Engineer: A phenylalanine sits in a loop of this target, an anti-sigma factor antagonist from Streptomyces, and a nanobody is modelled against it.

Target: MHLIRRREPHLAVRSSEGLTTVELYGELDLVLVQRVRPELDDLTREATALTVDLRHLGFCDASGLGLLVRCAQRVRGRGAAWRLVCDQPMILRLIRLAGLDDVLRPEPSVPDPGGRAPDGAARPPAPRAGQPGRLPV

Starting nanobody, our first template: QVQLVESGGGLVQPGGRLRLSCAASGFISSILAIQWYRQSPGTERELVAAIIIEDGSADYGDSVKGRFTISRDNAKTTVYLEMNSLKPEDTATYYCSAMAGLDSYWGRGTQVTVSS

Numbering is sequential along each chain. What surrounds that residue?

Analyst: It is the target's Phe59, and it meets the binder's Gln35, Leu47 and Ala50. The site also includes a largely nonpolar helical surface, with the target's Ala62, Leu65, Met90, Leu94, Leu97 and Ala98. The binder's Glu44 and Asp55 form salt bridges with the target's Arg35 and Arg93, respectively. All structures and outcomes here are computed, so each verdict reflects a predicted interface rather than an assay.

Engineer: The first step changes the binder's Ile52 to Met. This CDR2 residue rests against the target's Met90, Arg93 and Leu94. Keep or toss?

Analyst: Toss; predicted binding worsens sharply, and the complex has no reliable pose. Both residues are hydrophobic, so this spot probably needs the compact, branched shape of isoleucine.

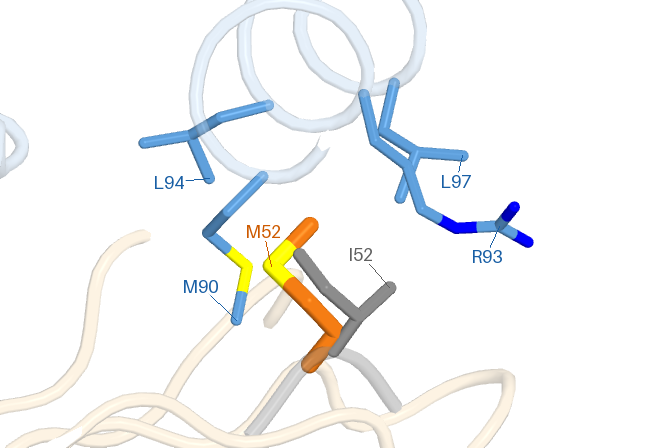
Ile52 to Met beside the target's Met90, Arg93 and Leu94, with the old side chain gray, the new one orange and target residues blue. In every panel, a dashed line is a polar contact in that particular model; the text counts only contacts that most of the models share.

Engineer: In CDR3, Met99 contacts the target's Ala62, Leu65 and Leu94. Is Met99 to Leu favourable or unfavourable?

Analyst: Strongly unfavourable in the prediction. The binder cannot be placed with confidence. Leucine is shorter and branched, and may not fit where a flexible methionine threads between those residues.

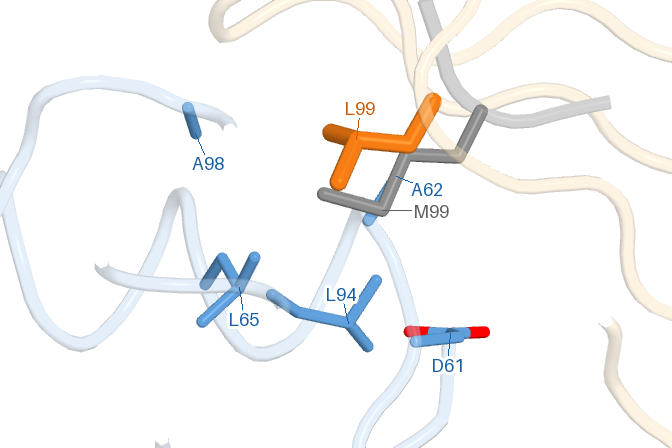
Met99 to Leu among the target's Ala62, Leu65 and Leu94.

Engineer: Same methionine, same contacts. Good or bad for binding: Met99 to Glu?

Analyst: Predicted to be very bad, again without a dependable pose. Glutamate would put a charge among nonpolar groups, near the target's acidic Asp61. Together, the two changes suggest a need for both methionine's shape and its hydrophobicity.

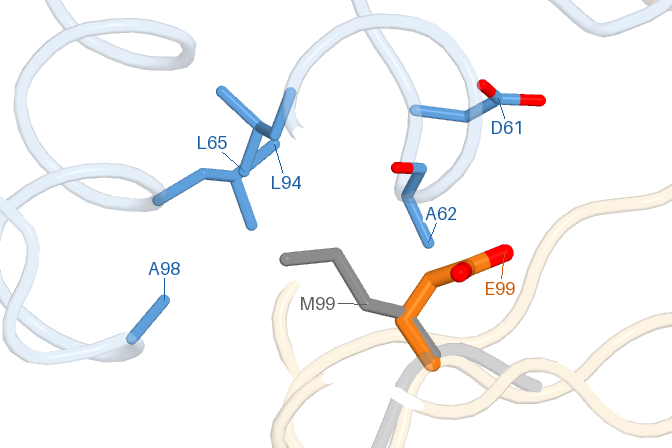
Median-length side chains compared in Met99 to Glu, overlaid on the template's pose near the target's Asp61, Leu65 and Leu94.

Engineer: Gly101 in CDR3 only grazes the target's Ala62. Keep or toss Gly101 to Pro?

Analyst: Toss; modelled binding worsens. Proline does pack against the target's Ala98, so the contacts don't explain the loss. Its ring may restrict a loop that needs glycine's freedom.

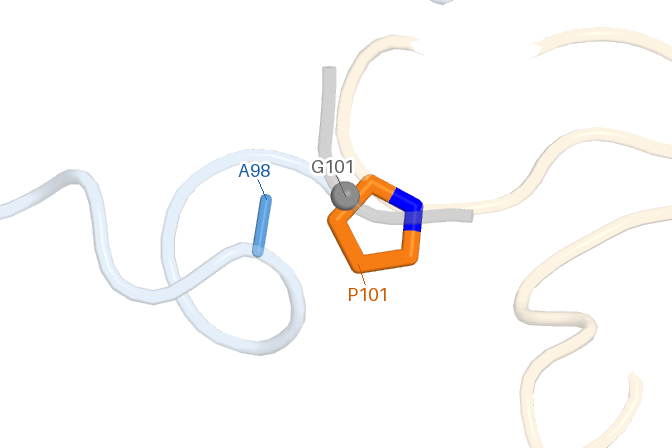
Gly101 to Pro next to the target's Ala98.

Engineer: Leu32 in CDR1 lies against the target's Leu97 and Ala98. Would Leu32 to Ala be favourable?

Analyst: It is predicted to be highly unfavourable, and no convincing pose emerges. A lone methyl group probably cannot cover that hydrophobic patch.

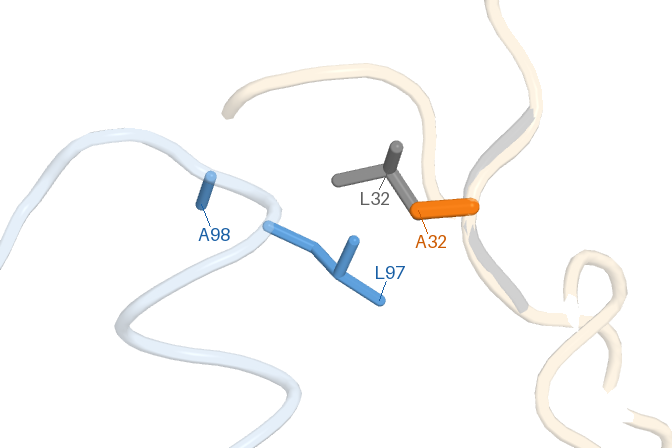
Leu32 to Ala, overlaid on the template's pose by the target's Leu97 and Ala98.

Engineer: Ser57 in CDR2 just brushes the target's Met90. Is Ser57 to Gly good or bad?

Analyst: Bad for predicted binding. Glycine stays at the same fringe of Met90, so the contacts offer no explanation. Removing the side chain might loosen the loop.

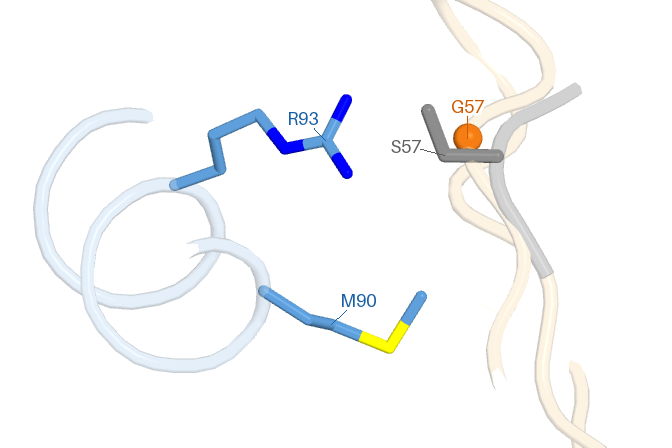
Ser57 to Gly near the target's Met90 and Arg93.

Engineer: Ser104 in CDR3 makes faint contact with the target's Ala62 and Ser63. Ser104 to Gln: keep or toss?

Analyst: Keep; predicted binding improves, and this becomes the template. Glutamine packs against the target's Asp61 and Ala62 and hydrogen-bonds to the Ala62 backbone. The pose shifts, and the binder's framework Tyr37 loses its hydrogen bond to Asp61. The longer polar side chain seems to more than repay that loss.

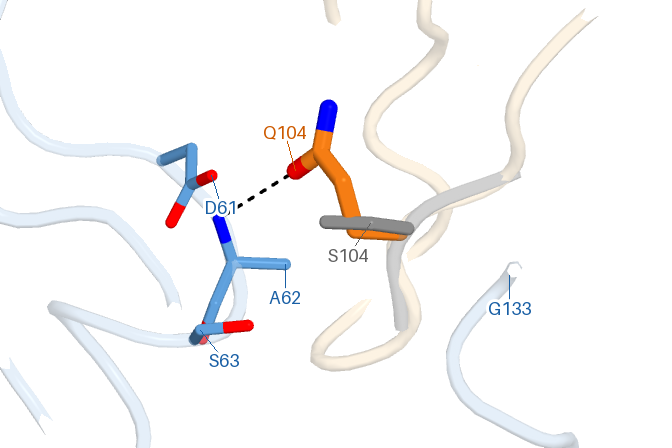
Ser104 to Gln by the target's Asp61, Ala62 and Ser63, with the old binder laid onto the new pose.

Engineer: Leu102 in CDR3 leans on the target's Leu65. Is Leu102 to Glu favourable or unfavourable?

Analyst: Markedly unfavourable as modelled, leaving the pose uncertain. A carboxylate is costly to pull out of water, and a leucine partner likely offers it nothing in return.

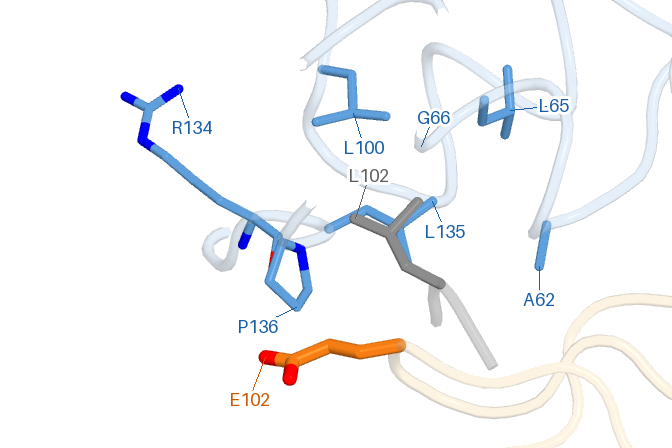
Leu102 to Glu near the target's Leu65, Gly66 and Leu100.

Engineer: Back to Leu32, on the target's Leu97 and Ala98. Good or bad: Leu32 to Trp?

Analyst: Very bad in the prediction, with no trustworthy placement. Tryptophan is probably too bulky. Since alanine also fares badly, the patch appears to suit a medium-sized nonpolar side chain.

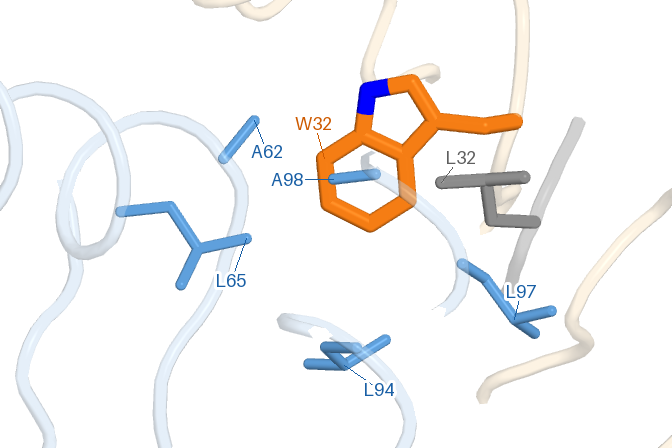
Leu32 to Trp beside the target's Leu94, Leu97 and Ala98.

Engineer: Tyr105 in CDR3 has no consistent contact with the target. Keep or toss Tyr105 to Phe?

Analyst: Either; predicted binding is about the same, so the template keeps tyrosine. Phenylalanine finds no lasting partner either, which suggests the hydroxyl contributes little to the interface.

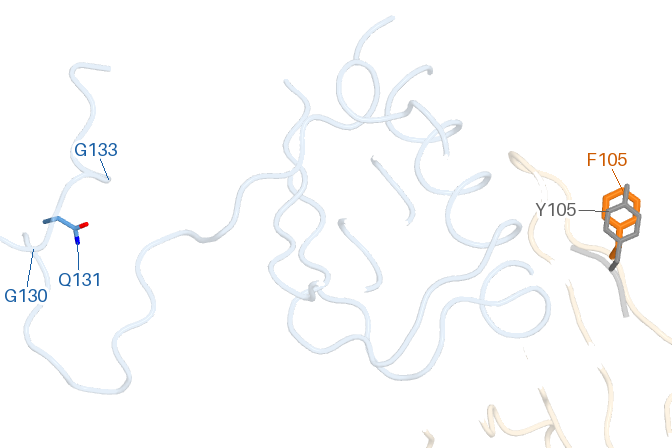
Tyr105 to Phe, with the target's Gly130, Gln131 and Gly133.

Engineer: Gln104 sits against the target's Asp61 and Ala62, with its hydrogen bond to the Ala62 backbone. Is Gln104 to Leu favourable?

Analyst: Unfavourable for computed binding. Leucine still packs against Ala62 but loses the hydrogen bond and the Asp61 contact. The binder's Tyr37 regains its bond to Asp61, apparently without making up the difference. Glutamine's amide seems to matter beyond simply filling space.

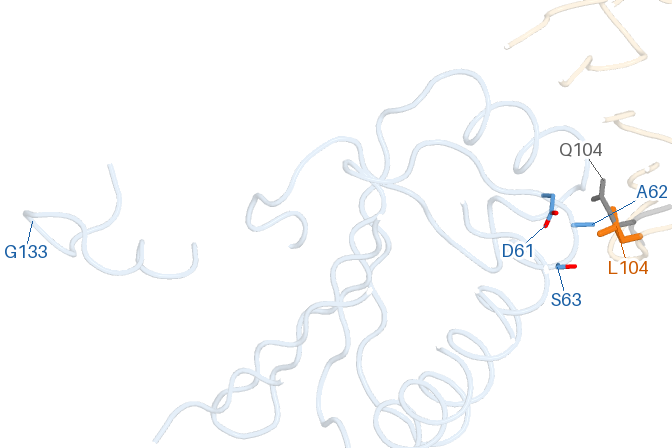
Gln104 to Leu by the target's Asp61, Ala62 and Ser63.

Engineer: Asp103 in CDR3 skims the target's Ala62. Good or bad: Asp103 to Ser?

Analyst: Neither, in the prediction, and the template stays. Serine makes the same marginal contact, so the negative charge looks dispensable.

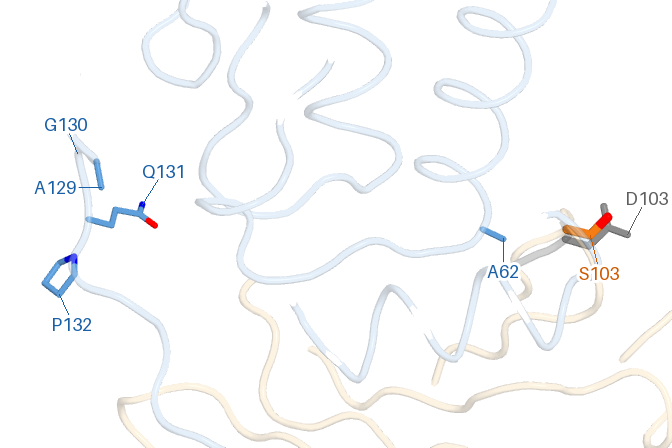
Asp103 to Ser, with the target's Ala62, Gln131 and Pro132.

Engineer: Return to Ser57, at the edge of the target's Met90. Ser57 to Phe: keep or toss?

Analyst: Keep; modelled binding improves, and the template now carries both Phe57 and Gln104. The ring packs against the target's Pro89, Met90 and Arg93. The pose shifts, and the binder's Leu47 stops packing against the target's Glu27. The gain probably comes from covering helical surface that neither serine nor glycine can reach. Even arginine offers a nonpolar stretch for a ring to lie on.

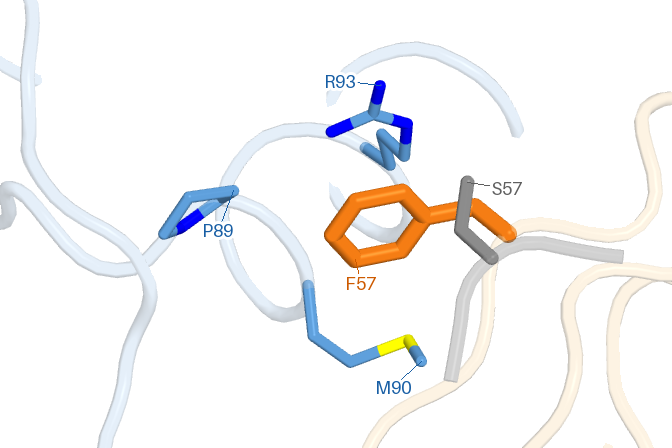
Ser57 to Phe against the target's Pro89, Met90 and Arg93.

Engineer: Gln104 still contacts the target's Asp61 and bonds to the backbone of its Ala62. Is Gln104 to Phe favourable or unfavourable?

Analyst: Predicted to be severely unfavourable, with no credible pose. Like leucine, phenylalanine cannot make that side-chain hydrogen bond, and its rigid ring may also crowd the site.

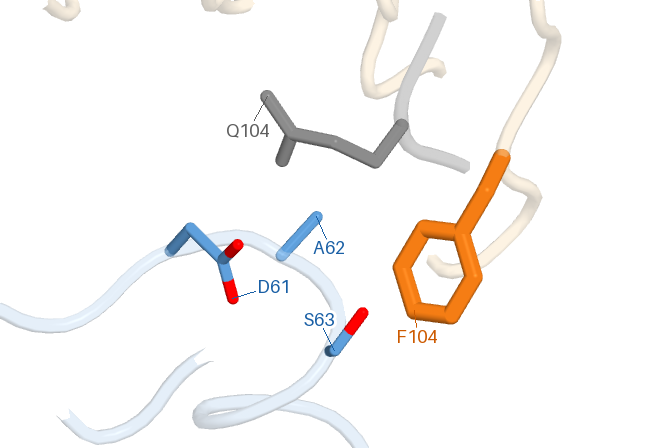
Gln104 to Phe near the target's Asp61, Ala62 and Ser63.

Engineer: Asp103 has only its light contact with the target's Ala62. Good or bad: Asp103 to Trp?

Analyst: Neither; expected binding is roughly unchanged, so aspartate stays. The pose shifts, yet even tryptophan hardly meets Ala62. With small, acidic and bulky residues all alike, this position probably points away from the interface.

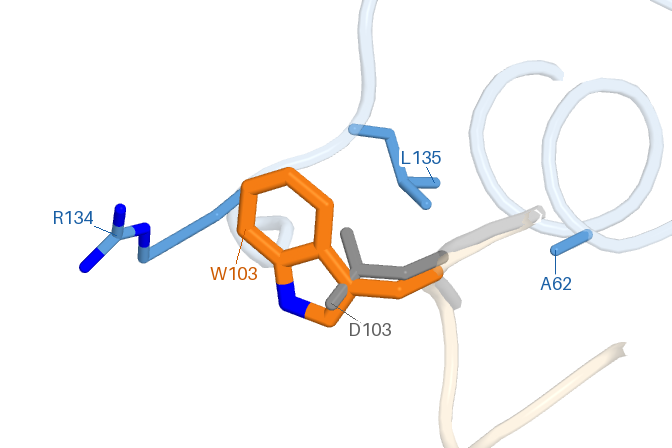
Asp103 to Trp, with the target's Ala62, Arg134 and Leu135.

Engineer: Which design comes out best overall?

Analyst: The template carrying Ser104 to Gln and Ser57 to Phe. Its predicted binding is far better than that of the start, and its interface is modelled with confidence.

Final sequence: QVQLVESGGGLVQPGGRLRLSCAASGFISSILAIQWYRQSPGTERELVAAIIIEDGFADYGDSVKGRFTISRDNAKTTVYLEMNSLKPEDTATYYCSAMAGLDQYWGRGTQVTVSS

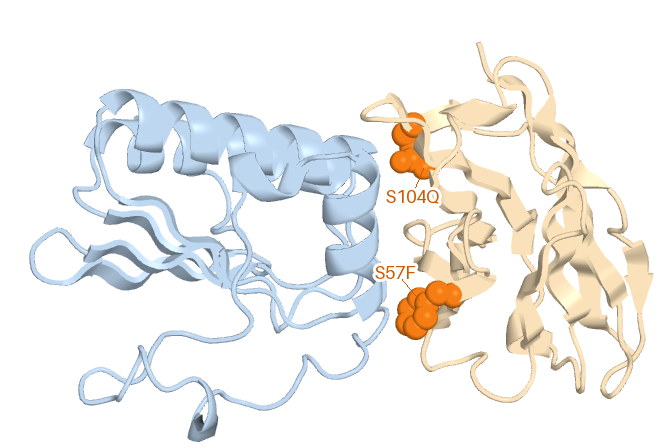
The final complex, with the target pale blue, the binder pale orange and the changed side chains, Phe57 and Gln104, as orange spheres.

Engineer: So what does this target want from a binder?

Analyst: The predictions favour a closely fitted hydrophobic core. That means the binder's Leu32 on the target's Leu97 and Ala98, Ile52 on its Met90, Arg93, Leu94 and Leu97, Met99 by its Ala62, Leu65 and Leu94, and Leu102 on its Leu65. The binder's contacts around the target's Phe59 and both salt bridges persist, though no step tests them.

The predicted gains come where a serine hardly reaches the target. Binder position 57 favours an aromatic ring over the target's Pro89, Met90 and Arg93, while position 104 favours a long polar side chain that can hydrogen-bond to the target's Ala62 backbone. Positions 103 and 105 tolerate the changes tried.

In the binder, the predictions argue against negative charge at 99 or 102, a much smaller or larger residue at 32, proline at 101, glycine at 57 and nonpolar replacements at 104. At 52 and 99, even a swap between similar hydrophobic residues is disfavoured, so shape appears to count as much as chemistry.